Side-chain changes in a minibinder against very short patch repair endonuclease

A tryptophan on a loop of the target, with binder side chains from separate helices gathered around it, is the most distinctive residue of this site. The target is very short patch repair endonuclease from Alphaproteobacteria, and the binder is a helical minibinder of 91 residues. All structures and binding outcomes here are model predictions, so experiments might show something different.

Target sequence: MADVVDQATRSRMMSGIRGKNTRPEMALRKALHRSGLRYRLHGAHLPGRPDMVLSSRRAVILVHGCFWHRHAGCHWCSTPASRPEFWAAKFDRNMTRDCEVVDALHAEGWRVAIVWECGLRAAYLNETVERVLAWVWSESGDFESDVVRPRVDSPLTRRASL

Starting binder: MNQKLLEELLEAYDAMVESGLDEDFVRRFQDAALDLAEANGMDDEVGEYAFNRVMTFSDDEGSAELDRLIDVMEKSGATTLDEFIDAFENQ

Structure prediction before any mutation:
């Protein structure tokens, strides 16, 4: 029996392990590869196991989910209502770990890019890739992608109702 | 609407709640919302919106909110996030 189990098992294993190979991560990876950028996947021996490692440029790329890693000001950085203490503690741990990872990577001499998943959606992908590529080839230290859809107090309701 | 993906979305929601919001099950639910929106011809932001809306409600209210979101996905004809929000919030 050619086996849906093999595909489903692979998917579940990949999704359950360290949050690697997410759909937005794959979009960025493919776009950078098409642009001729050479990189290694998953720096297993580096702090935070960066999604992409560009040794010749002393650069690493971390792809962050806006909900999970708390992209400040981002529409997608919502706060769950259920179990508020659970989520507060989880987000605190994630944010603390993210800071520690960046500090450790800097201590090892790496330039760090944080690429937020909101910028990897189809509508924004090409612009985000251009900015990442420009950074990779620059001498700049760190990079962080933009908030592409800001959270504001009821922007659509405000425009429609007021 | 793709019935297999709809069943996965509903199952993933139930599994997420039953697990007590275990991260792997929350991510499964998030992915299911993205998959259903895509299969319905919608921008991937629509699936992310649906995920975020459900997460801002309590478990009982979240199930009802999910049902409303599915109904709009099926009936609205929206393809962009702004169209979907318009259809959803003007029900």
């Amino acid at each position: 029996m050619a086996d849906v189990v093999d595909q489903a098992t692979r998917s579940r294993m990949m999704s359950g392990i360290r949050g690697k190979n997410t759909r937005p991560e794959m979009a960025l990876r493919k776009a950078l590869h098409r642009s001729g950028l050479r990189y290694r996947l998953h720096g297993a021996h580096l702090p935070g196991r960066p999604d992409m490692v560009l040794s010749s440029r002393r650069a690493v790329i971390l792809v962050h989910g806006c909900f999970w890693h708390r992209h400040a000001g981002c529409h997608w950085c919502s706060t769950p209502a259920s179990r508020p203490e659970f989520w507060a503690a989880k987000f605190d741990r994630n944010m603390t770990r993210d800071c520690e990872v960046v500090d450790a990577l800097h201590a090892e001499g790496w330039r760090v890019a944080i690429v937020w998943e909101c910028g990897l959606r189809a509508a924004y992908l090409n612009e985000t890739v251009e900015r990442v590529l420009a950074w990779v080839w620059s001498e700049s230290g760190d990079f962080e992608s933009d908030v592409v859809r800001p959270r504001v107090d009821s922007p659509l309701t405000r425009r429609a109702s007021l | 609407m793709n019935q297999k993906l709809l069943e996965e979305l509903l199952e993933a929601y139930d599994a997420m709640v039953e697990s007590g919001l275990d991260e792997d099950f929350v991510r499964r639910f998030q992915d299911a919302a993205l998959d259903l929106a895509e299969a319905n011809g919608m921008d991937d932001e629509v699936g992310e919106y649906a995920f975020n809306r459900v997460m801002t409600f309590s478990d009982d209210e979240g199930s009802a909110e999910l049902d409303r979101l599915i109904d709009v996905m099926e009936k609205s004809g929206a393809t962009t996030l702004d169209e979907f929000i318009d259809a959803f919030e003007n029900q």

That tryptophan is the target's W76, and at the start it meets binder E45, E48 and Y49 from helix 3 and L81 from helix 5. Binder L21, V26 and F51 lie against another aromatic patch, formed by the target's F67, W68 and W87, while acidic binder residues pair with nearby basic groups. Each variant is made from the best design so far, the incumbent, and its substitutions carry forward only if it scores above that design.

The first variant changes L to K at position 81 and scores far below the incumbent. The leucine, in helix 5, rests against the target's W76 and R149, whereas the lysine version has no reliable predicted placement. A likely reason is that it removes a hydrophobic partner for the tryptophan and puts a positive charge beside an arginine.

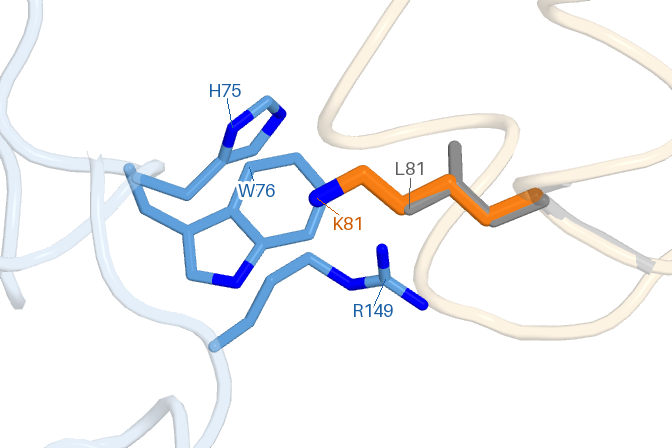
L to K at position 81, overlaid on the earlier pose near target H75, W76 and R149, with the old side chain gray, the new one orange and target residues blue. Each close-up shows one of several predicted models, with close polar atoms joined by dashes; the description keeps to bonds found in a majority of the models.

Changing R to W at position 27, in helix 2, scores below the incumbent. The arginine lies against target W68. The tryptophan keeps that contact and also reaches target S15 and R18, but the binder shifts. Accommodating the rigid ring may cost more than the added contacts return.

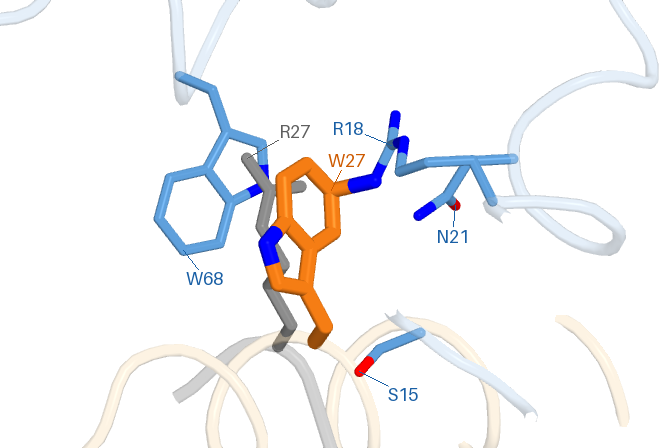
R to W at position 27, with target S15, R18, N21 and W68.

Next come L to K at position 34, M to V at position 55 and I to P at position 85, which together score far below the incumbent. Beforehand, binder L34 grazes target R23 and R121, M55 makes a backbone-to-backbone hydrogen bond with target A81, and I85 has no lasting target contact. Afterward, no convincing complex is predicted. Proline could disrupt helix 5, and valine suits a helix less well than methionine, but the effects cannot be separated.

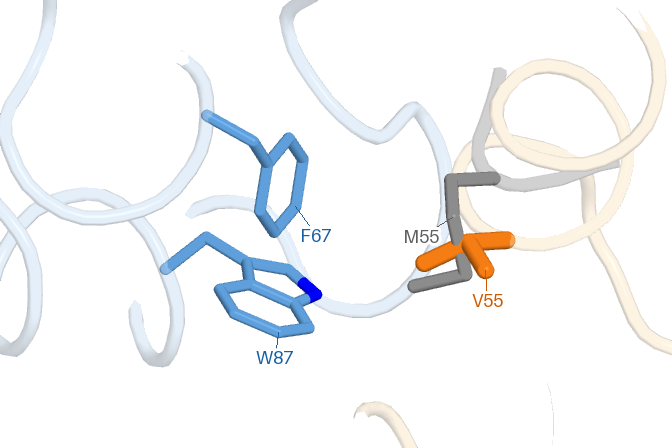
M to V at position 55, overlaid on the earlier pose beside target F67 and W87.

With D to S at position 59, the design scores level with the incumbent. The aspartate in helix 4 only brushes target S82, while the serine forms a backbone hydrogen bond with it, and binder N52 gains contact with target W76. These additions bring no clear predicted benefit, so D59 stays.

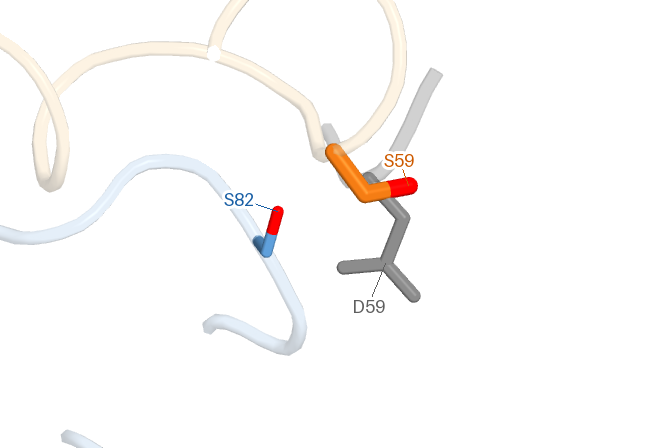
D to S at position 59, with target S82.

Shortening E to D at position 45, in helix 3, leaves the score about the same. Both acids sit against the target's W76 and R121, and in a shifted pose the aspartate adds a salt bridge to R121. Exposed charge pairs compete with water, which may explain why this one earns nothing.

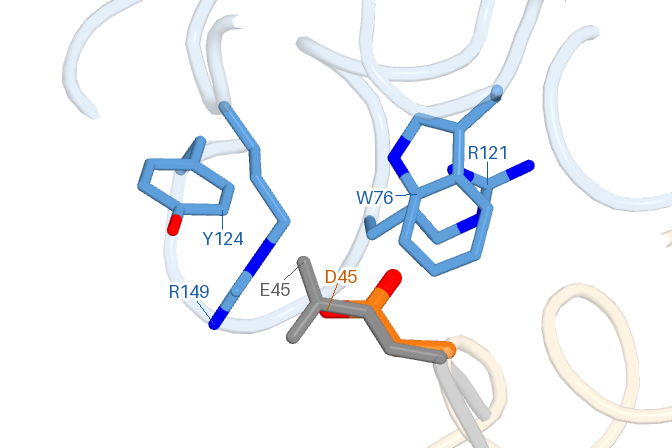
E to D at position 45, with target W76, R121, Y124 and R149.

E to M at position 45 also scores on a par with the incumbent. Methionine keeps the contacts with target W76 and R121. As the binder moves, its D44 pairs with target R23 and its N52 gains contact with W76 and a hydrogen bond to the target's S78 backbone, but its Y49 leaves W76. The negative charge at position 45 therefore seems dispensable, though the incumbent keeps its glutamate.

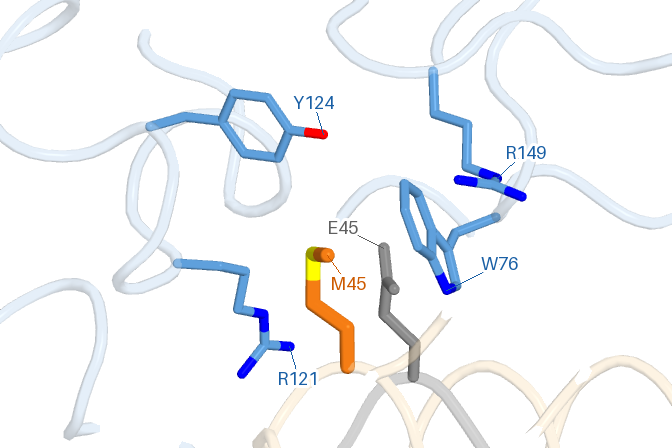
E to M at position 45, with target W76, R121, Y124 and R149.

A variant with F to R at position 51 lands far below the incumbent. This helix 3 phenylalanine lies against the target's F67, and with arginine the binder cannot be placed with confidence. A charged group is probably a poor replacement for a nonpolar ring here, since burying it means stripping away its water.

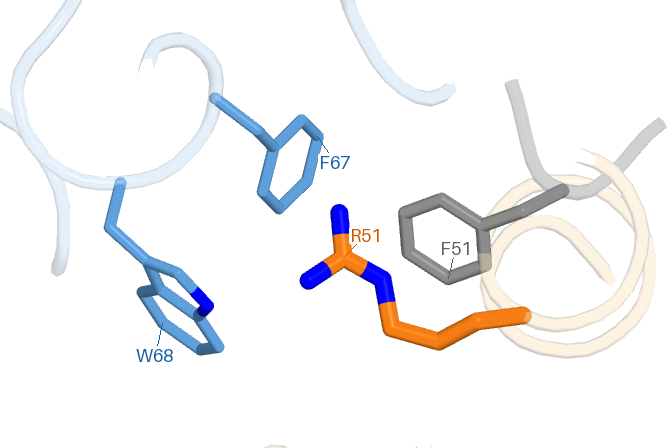
F to R at position 51, with target F67 and W68.

Substituting D to F at position 44 puts the score below the incumbent's. The helix 3 aspartate touches target R121, while the phenylalanine meets target R23 and P24 instead. The pose changes and brings binder E48 close to target E117, so repulsion between these acids may contribute to the loss.

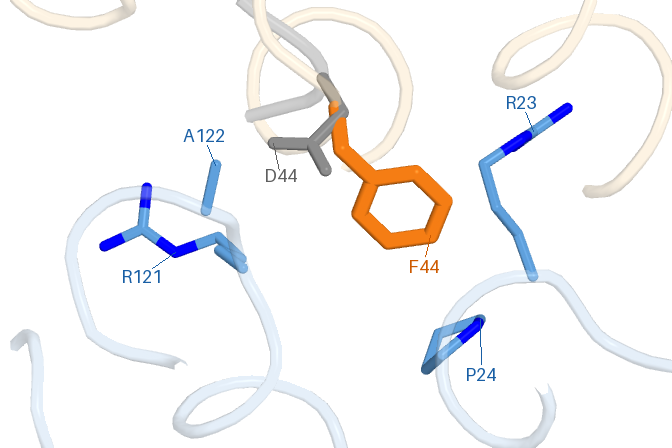
D to F at position 44, with target R23, P24, R121 and A122.

The variant carrying L to M at position 21 scores far above the incumbent. From its binder loop, leucine contacts the target's R83 and W87, whereas methionine lies against F86 and W87. The binder settles differently, and its N52 picks up target W76. Methionine is unbranched and flexible, and its sulfur interacts well with aromatic rings, so it plausibly fits this patch more closely. This variant becomes the incumbent.

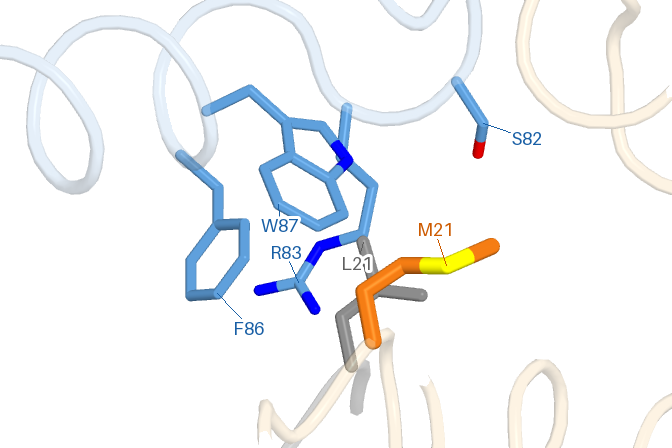
L to M at position 21, with target S82, R83, F86 and W87.

Combining M to L at position 21, E to D at position 45 and D to E at position 59 scores below the new incumbent. Leucine trades target F86 for R83 again, and D45 stays against target W76 and R121. Binder D59 hydrogen-bonds to target S82 in the incumbent, but E59 only skims it. The shifted pose adds a salt bridge from binder D35 to target R18. Losing methionine is the likeliest cause of the drop, given its effect alone.

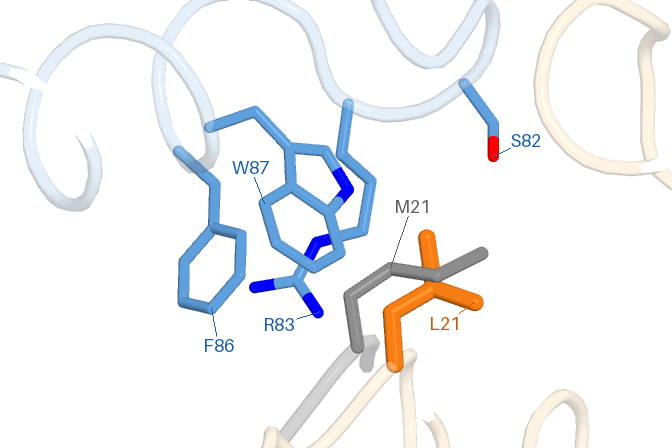
M to L at position 21, with target S82, R83, F86 and W87.

The score is essentially unchanged by D to N at position 67. Neither side chain at this helix 4 position makes steady contact with the target, which fits the lack of effect. The substitution is not kept.

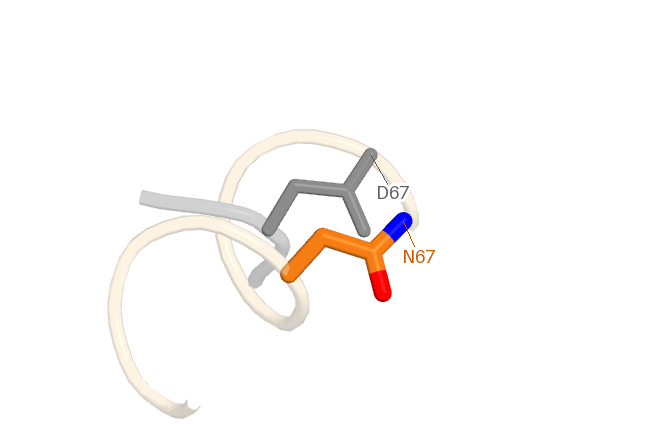
D to N at position 67, with no target residue near enough to draw.

Together, A to V at position 50, F to Y at position 57 and D to E at position 59 score above the incumbent. Position 50, in helix 3, has no persistent target contact either way. Loop residue 57 goes from grazing target A81 and S82 to grazing only A81, and position 59 gives up its hydrogen bond to S82 for a light touch. The contacts do not explain the gain, and no single substitution can be credited. All three join M21 in the new incumbent.

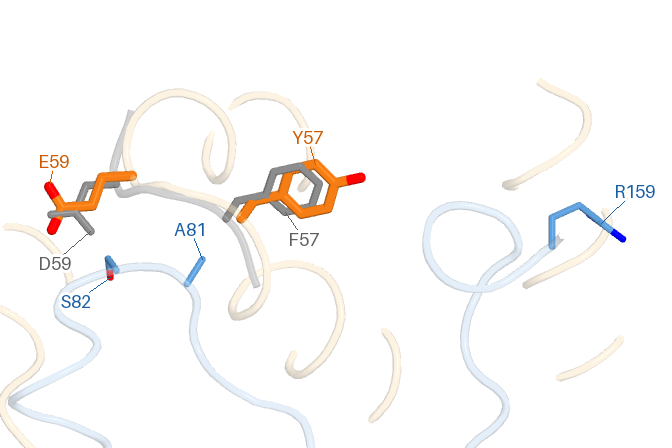
F to Y at position 57 and D to E at position 59, with target A81, S82 and R159.

Introducing S to D at position 58 roughly ties the incumbent. Serine and aspartate both make only glancing contact with target A81, so this loop position seems peripheral enough to accept a charge. Serine remains.

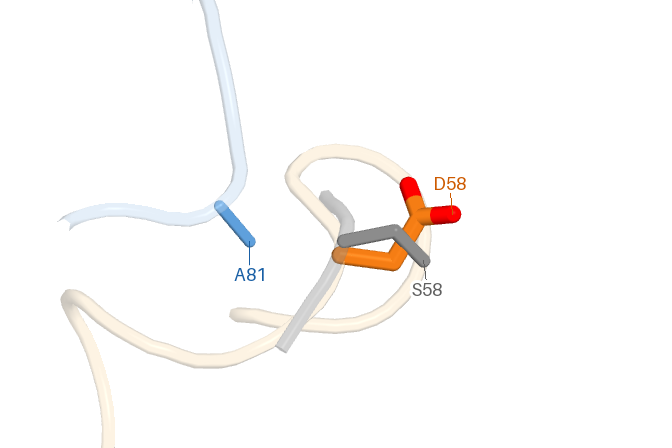
S to D at position 58, with target A81.

A variant with D to Y at position 35, M to F at position 55 and S to M at position 58 scores far below the incumbent. Binder D35 and S58 only brush target R23 and A81, respectively, but M55 now nestles against target P80 and W87 while holding its backbone hydrogen bond to A81. The variant yields no dependable pose. A rigid ring at 55 might crowd this close approach, although the other substitutions could also be responsible.

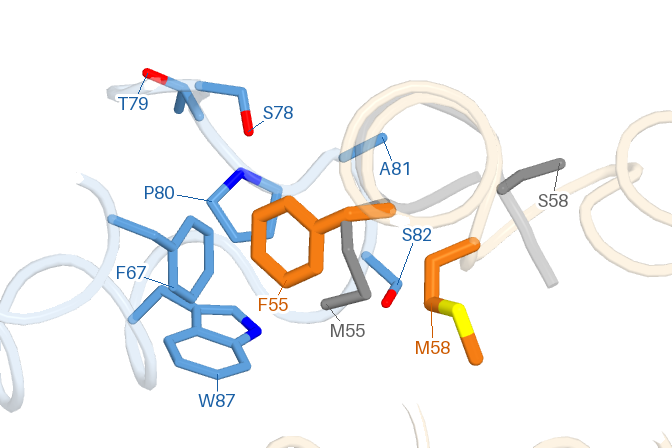
M to F at position 55 and S to M at position 58, overlaid on the earlier pose near target F67, S78 through S82, and W87.

After V to N at position 26, the design scores below the incumbent. The helix 2 valine touches target W68 and W87, while asparagine keeps only W68. The binder shifts, its R27 reaching target T22 and E117 and its L34 reaching R23. In exchange, it loses the G20 hydrogen bond to target R83, the E23 salt bridge to target K90 and the packing of N52 against target S78. A polar amide appears ill suited to the space between tryptophans.

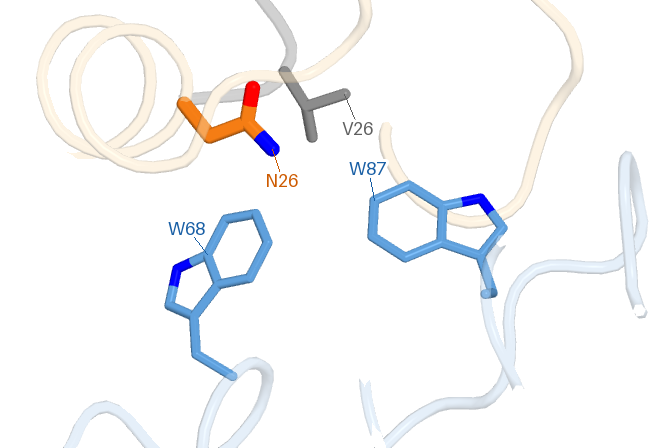
V to N at position 26, with target W68 and W87.

Going from V to M at position 26 drops the score far below the incumbent's. Methionine retains target W68 and W87 and adds F67, but the pose moves and binder M55 comes away from target P80. The longer side chain may overfill the space. Taken with the asparagine result, this suggests that the position needs something both small and nonpolar.

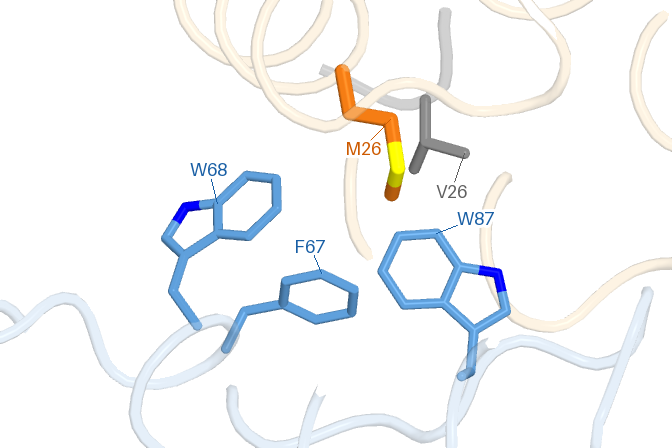
V to M at position 26, with target F67, W68 and W87.

The combination of E to Q at position 38, E to W at position 48 and D to W at position 82 scores far below the incumbent. These acids form salt bridges with target R23, R121 and R149, respectively, and E48 also leans on target W76. With them replaced, no trustworthy arrangement emerges. Lost charge pairing, added bulk or both could be responsible.

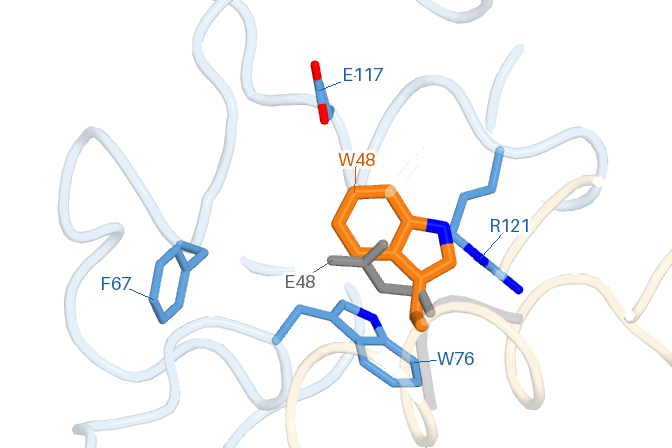
E to W at position 48, with target F67, W76, E117 and R121.

The best design overall carries L to M at position 21, A to V at position 50, F to Y at position 57 and D to E at position 59. It scores far above the starting binder, and its interface is predicted with confidence.

Final binder: MNQKLLEELLEAYDAMVESGMDEDFVRRFQDAALDLAEANGMDDEVGEYVFNRVMTYSEDEGSAELDRLIDVMEKSGATTLDEFIDAFENQ

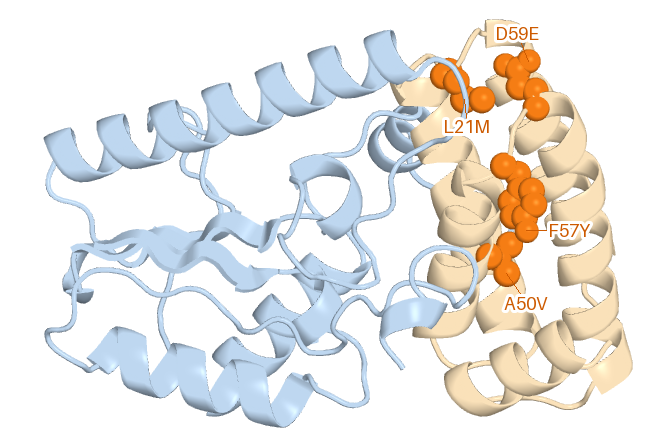
The whole final complex, with the target pale blue, the binder pale orange and side chains that differ from the start as orange spheres.

For this target, the predictions favor well-fitted nonpolar side chains against the aromatic residues: methionine at binder position 21 for target F86 and W87, a compact valine at 26 for W68 and W87, phenylalanine at 51 for F67, and leucine at 81 for W76. The best design also keeps M55 against target P80 and W87, with its backbone bonded to A81, although that position is never varied alone. Hydrogen bonds run from binder G20, Q30, D44 and N52 to target R83, W68, A122 and S78, respectively.

Around this core, the favored design sets acids at 23, 38, 48 and 82 opposite target K90, R23, R121 and R149, with their individual contributions untested. Binder positions 45, 58, 59 and 67 tolerate the single substitutions tried. The predictions argue against positive charge at 51 or 81, a polar or longer side chain at 26, and large aromatic rings at 27 or 44, even when such changes add contacts.